# Side-chain preferences of a minibinder against ArsD

The target was ArsD from Bacillus, annotated as the transcriptional repressor of the arsenical resistance operon. The sequence used may represent one domain of the protein.

Target sequence: MKKLEVFDPAMCCPTGVCGPSVDPELTRIASALFLIEGKGFTVKRYNLASEPDVFIDNAKISQLLNEKGPSVLPIVLFNDEVVKEAAYPANDELAEWFEMDSSELSIKKSTNKLL

Starting minibinder, 71 residues: HNFEKAGLSPKEIKREARKEFRKFRREYRRIRRKAARLGAGSPEVMREMAYWERNLIRVLMKVLRALKAAQ

The site on the target comprised a cysteine-rich loop from Ala10 to Pro20, a short segment from Asn47 to Ser50, and a largely helical surface from Pro52 to Pro70. The binder faced it with two helices. Every structure and binding outcome described here was predicted by computer, and none was measured.

## Contacts around the target's Ala49 and Asp57

The mutation W52F, in the binder's second helix, improved predicted binding over the starting design. Like the tryptophan before it, phenylalanine rested against target Ala49. Nearby, binder Tyr28 gained hydrogen bonds to target Asn47 and the Met11 backbone, along with a contact to Ser50. The smaller ring may have kept the nonpolar contact while letting its neighbours settle closer. This variant became the best design so far.

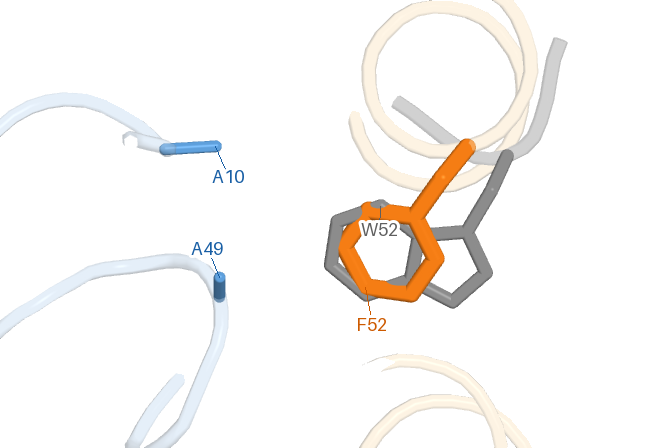
W52F beside target Ala10 and Ala49, with the old side chain in gray, the new one in orange and target residues in blue. Only one of the repeated predictions is pictured each time, with dashes for its possible hydrogen bonds; only those that persist from model to model count as bonds in the text.

With K14T, in the first helix, predicted binding was sharply reduced. Binder Lys14 had formed a salt bridge with target Asp57, whereas threonine made no lasting contact, probably because it is short and uncharged. Binder Arg32 also lost its packing against target Cys12.

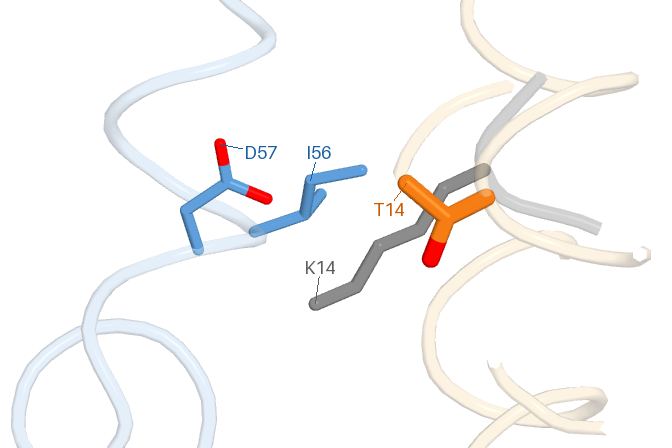
K14T with target Ile56 and Asp57.

K14Y reduced predicted binding too, though less severely. Tyrosine reached target Asp57, but with a hydrogen bond in place of the salt bridge. Elsewhere, the salt bridge to target Asp53 passed from binder Arg25 to Arg18. A neutral donor seemed only a partial substitute for lysine's charge, and Lys14 was retained.

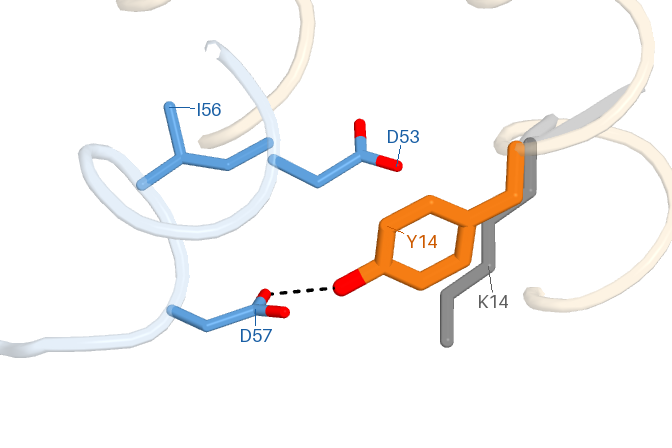
K14Y with target Asp53, Ile56 and Asp57, the old binder laid onto the new pose.

A large reduction in predicted binding followed F52K. The phenylalanine's contact with target Ala49 disappeared, and lysine found no regular partner, although binder Leu56 now met that alanine. An alanine methyl group offers nothing to a charged amine, which may explain why either aromatic residue served better here.

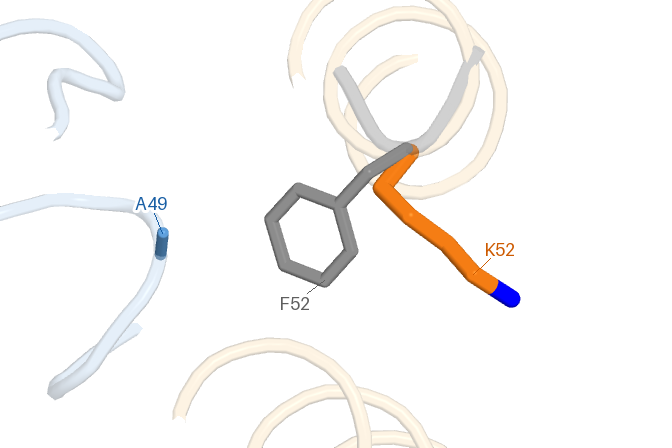
F52K near target Ala49.

## The target's helical surface

R65E, late in the binder's second helix, reduced predicted binding. Arginine had only grazed target Asn66, and glutamate made no persistent contact. Packing shifted nearby, with binder Leu60 moving from target Leu48 to Ile56, and the salt bridge between binder Arg25 and target Asp53 was lost. The residue's own contacts explained little, though a negative charge might be unfavorable near an acidic target.

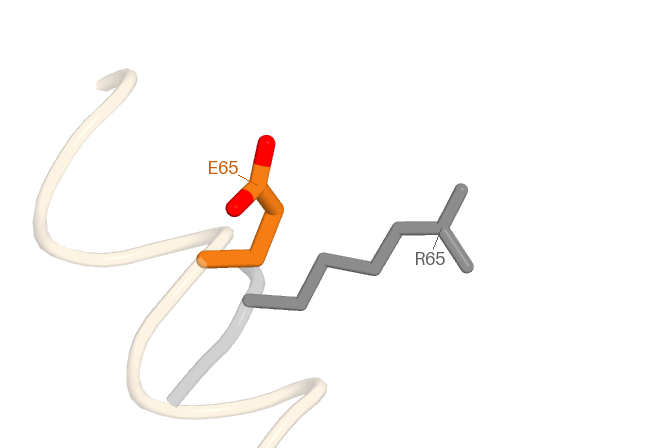
R65E, with no target residue close enough to be drawn.

Predicted binding was also reduced by F21I, in the first helix. Binder Phe21 had lain across target Pro52, Asp53 and Ile56, while isoleucine merely brushed the first two. The salt bridges from binder Lys14 and Arg25 were both lost. The broad ring probably covered this patch in a way that a shorter, branched side chain could not.

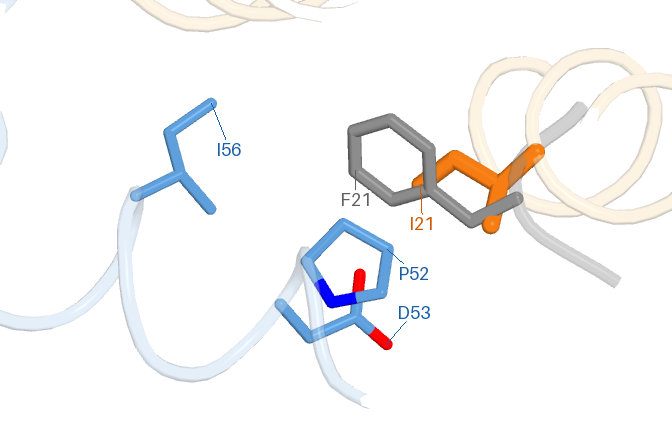
F21I against target Pro52, Asp53 and Ile56.

The L56M variant, altered in the second helix, showed reduced predicted binding. Leucine had touched target Leu48, and methionine extended that contact to Ala49 and Pro52, while binder Arg32 lost its hydrogen bond to the target's Cys12 backbone. The wider contact did not account for the result, although fixing a more flexible side chain in place may have carried a cost.

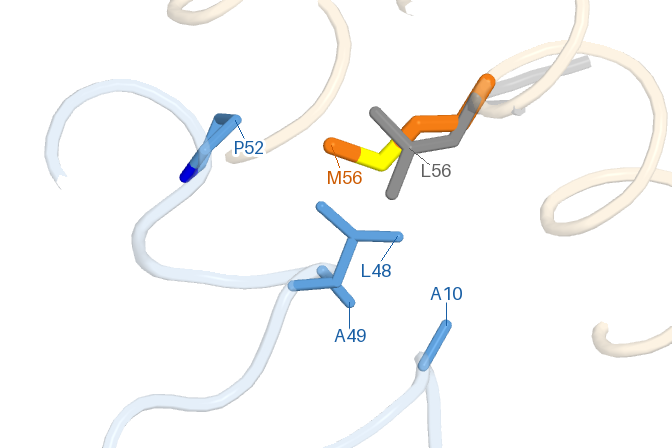
L56M among target Ala10, Leu48, Ala49 and Pro52.

R25K left predicted binding essentially unchanged. Lysine preserved the salt bridge from the first helix to target Asp53 and leaned against Pro52 instead of Ser50. Either positive side chain appeared adequate, and the best design so far kept its arginine.

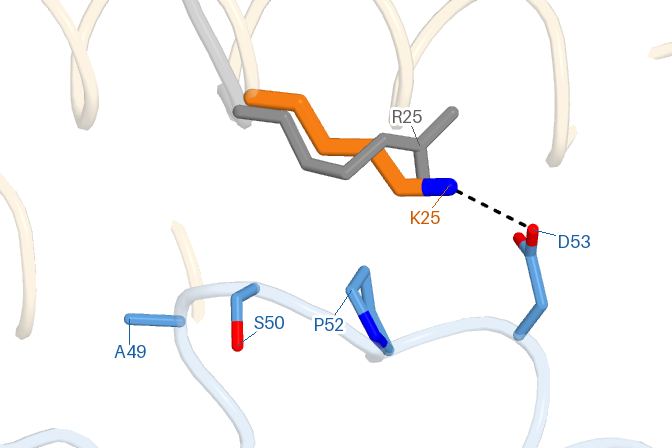
R25K with target Ala49, Ser50, Pro52 and Asp53.

L64F, in the second helix, greatly reduced predicted binding. Binder Leu64 had nestled among target Ile56, Ser62, Leu65 and Asn66, but phenylalanine retained only Ser62. Farther away, binder Arg25 lost its salt bridge and Tyr28 changed hydrogen-bond partners. The rigid ring was probably too bulky for a hollow that suited leucine.

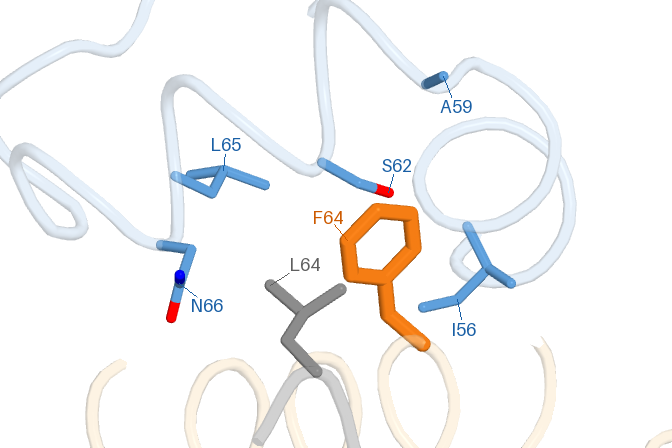
L64F with target Ile56, Ala59, Ser62, Leu65 and Asn66.

## The binder's loops and the target's cysteine-rich loop

Predicted binding stayed about the same with A6P, in a loop near the binder's N terminus. Neither alanine nor proline engaged the target, which probably explained the tolerance. Binder Arg32 lost its contacts with target Cys12 without evident penalty. The mutation was not carried forward.

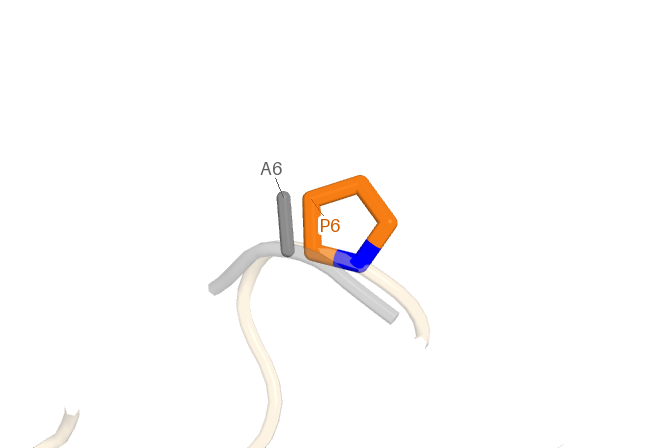
A6P, with no target residue near enough to be shown.

A40G, in the loop between the binder's helices, likewise made no clear difference to predicted binding. Alanine had lightly touched target Cys12 and Cys18, and glycine formed a backbone-to-backbone hydrogen bond with Cys18. The new bond may have been offset by greater loop flexibility, and Ala40 stayed.

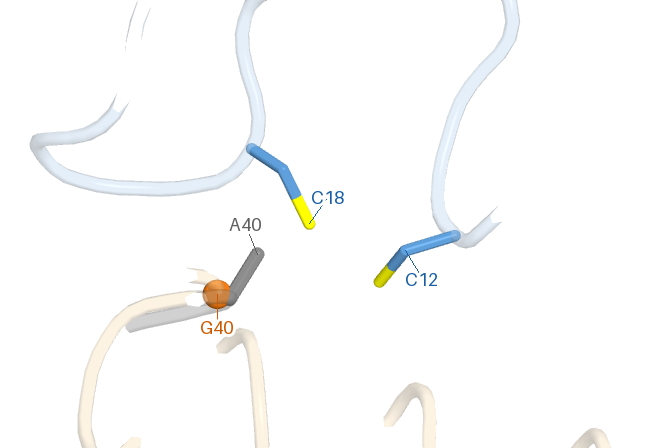
A40G beside target Cys12 and Cys18.

M49W, early in the second helix, improved predicted binding. Methionine had contacted target Ala10, Met11 and Cys12, and tryptophan kept these while also reaching target Ala49. Binder Tyr28 exchanged its hydrogen bonds to target Met11 and Asn47 for packing and a backbone hydrogen bond at Cys12, and binder Lys14 came against target Ile56. The large indole plausibly filled the space between the target's two loop segments more completely. With W52F+M49W, this variant became the best design so far.

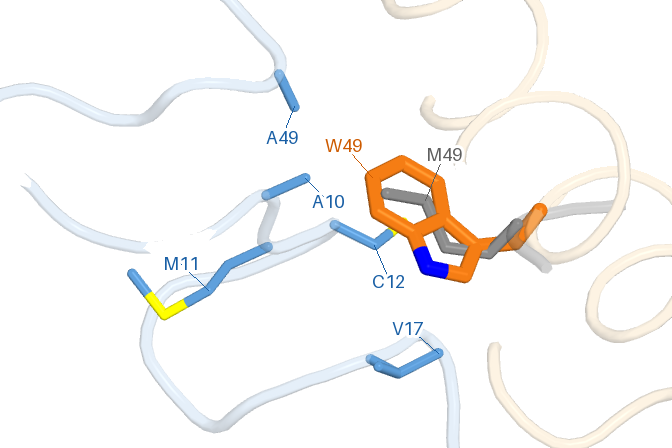
M49W with target Ala10, Met11, Cys12, Val17 and Ala49.

On this background, predicted binding was effectively unchanged by A40L. Alanine now rested against target Cys18, and leucine added a contact with Cys12. Since glycine, alanine and leucine all performed similarly, side-chain size seemed to matter little in this binder loop. The alanine was kept.

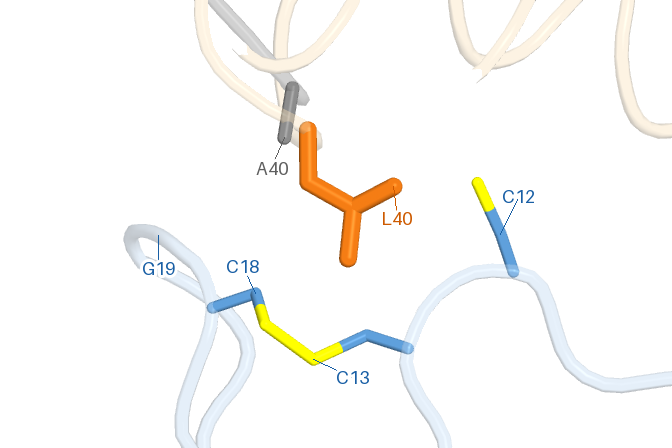
A40L with target Cys12, Cys13, Cys18 and Gly19.

## The target surface from Pro52 to Asn66

F21H reduced predicted binding markedly. Histidine kept the contact with target Pro52 and formed a hydrogen bond to the Ala49 backbone, but gave up phenylalanine's contacts with Asp53 and Ile56. The binder shifted on the target, and its Tyr28 lost hold of target Cys12. Together with the isoleucine variant, this suggested that the position needed a ring that was both broad and nonpolar.

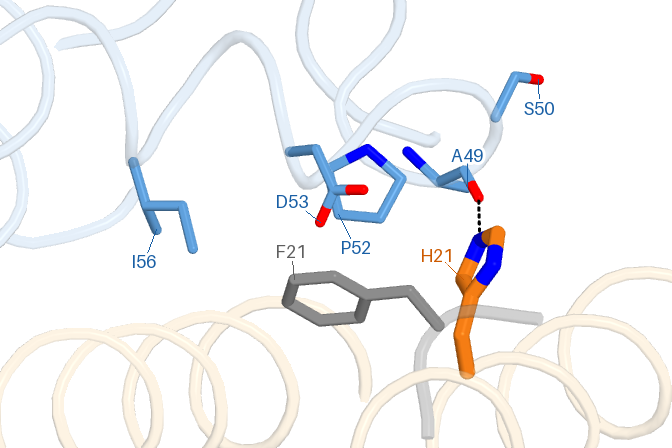
F21H with target Ala49, Ser50, Pro52, Asp53 and Ile56.

When K14Y was tested again, now alongside binder Trp49, predicted binding was again reduced. Tyrosine stayed against target Ile56, as lysine had, and formed a hydrogen bond to its backbone, but the salt bridge with Asp57 was gone. Tyrosine thus fell short with either hydrogen-bond partner, pointing to the missing charge.

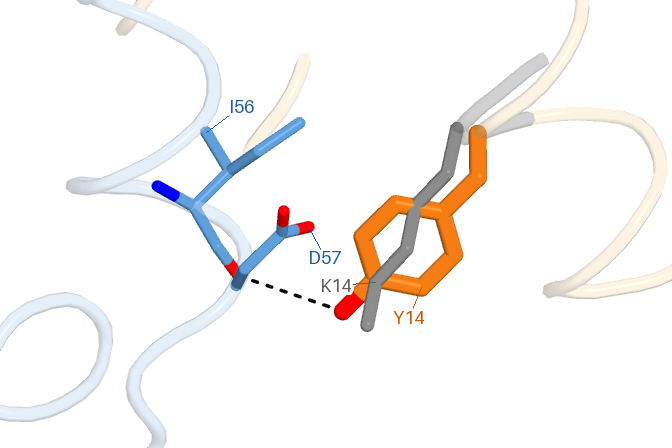
K14Y in the Trp49 background, with target Ile56 and Asp57.

K14H also gave reduced predicted binding. Histidine touched both target Ile56 and Asp57 and made a hydrogen bond to the aspartate in place of the salt bridge. Histidine is mostly uncharged at neutral pH, so it probably shared tyrosine's limitation. Lys14 remained in the best design so far.

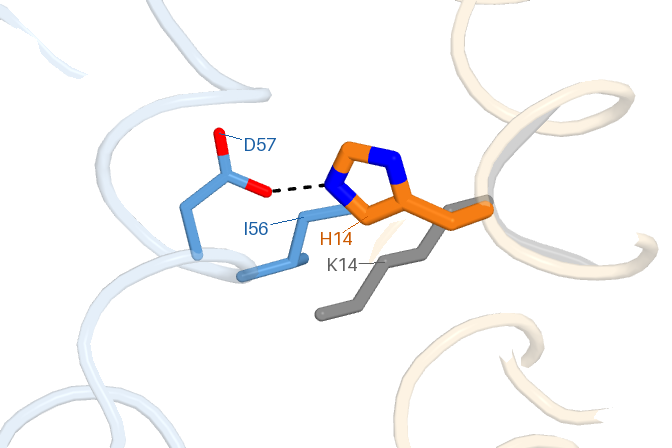
K14H with target Ile56 and Asp57.

K68L, near the end of the second helix, had no appreciable effect on predicted binding. Lysine and leucine each made only a glancing contact with target Asn66, suggesting that the position lay at the rim of the interface. The mutation was not adopted.

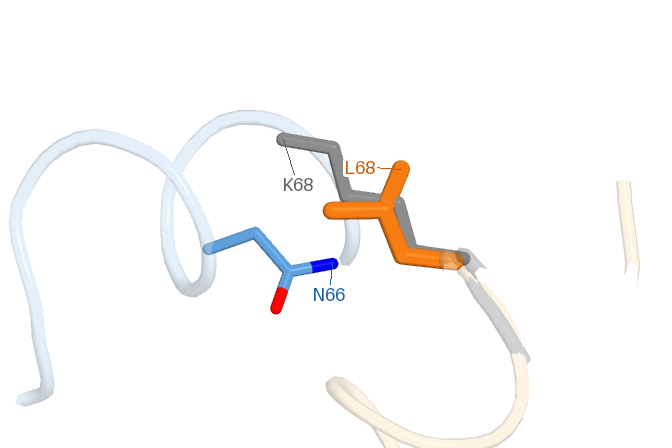
K68L near target Asn66.

## What the target wants from a binder

The best design overall carried W52F+M49W. Its predicted binding was greatly improved over the start, and its interface was modelled with confidence.

Final sequence: HNFEKAGLSPKEIKREARKEFRKFRREYRRIRRKAARLGAGSPEVMREWAYFERNLIRVLMKVLRALKAAQ

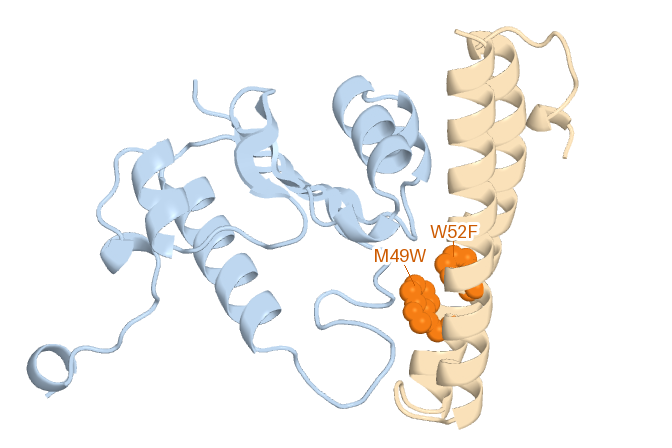
The final complex, with the target in pale blue, the binder in pale orange and the side chains that differ from the start as orange spheres.

On the binder's first helix, the predictions favored a positively charged lysine at position 14, opposite target Asp57, and phenylalanine at position 21, across target Pro52, Asp53 and Ile56. Position 25 accepted arginine or lysine, although its salt bridge was not among the final contacts. Binder Tyr28 and Arg32 held the target's Cys12 backbone in the final model, but neither was mutated, so their importance was untested.

On the second helix, the predictions favored nonpolar side chains matched in size to their surroundings. Tryptophan suited position 49, between target Ala10 to Cys12 and Ala49, whereas the smaller phenylalanine suited position 52. Leucine was preferred at position 56, against target Leu48, and at position 64, among target Ile56, Ser62 and Leu65. Binder positions 6, 40 and 68 tolerated the substitutions tried.

The changes to avoid, according to the predictions, were a neutral residue at binder position 14, a smaller or more polar one at 21, lysine at 52, methionine at 56, a bulky ring at 64 and glutamate at 65. Added contacts or hydrogen bonds did not by themselves improve predicted binding, and the favored design combined well-fitted nonpolar surfaces with a charge pair at target Asp57.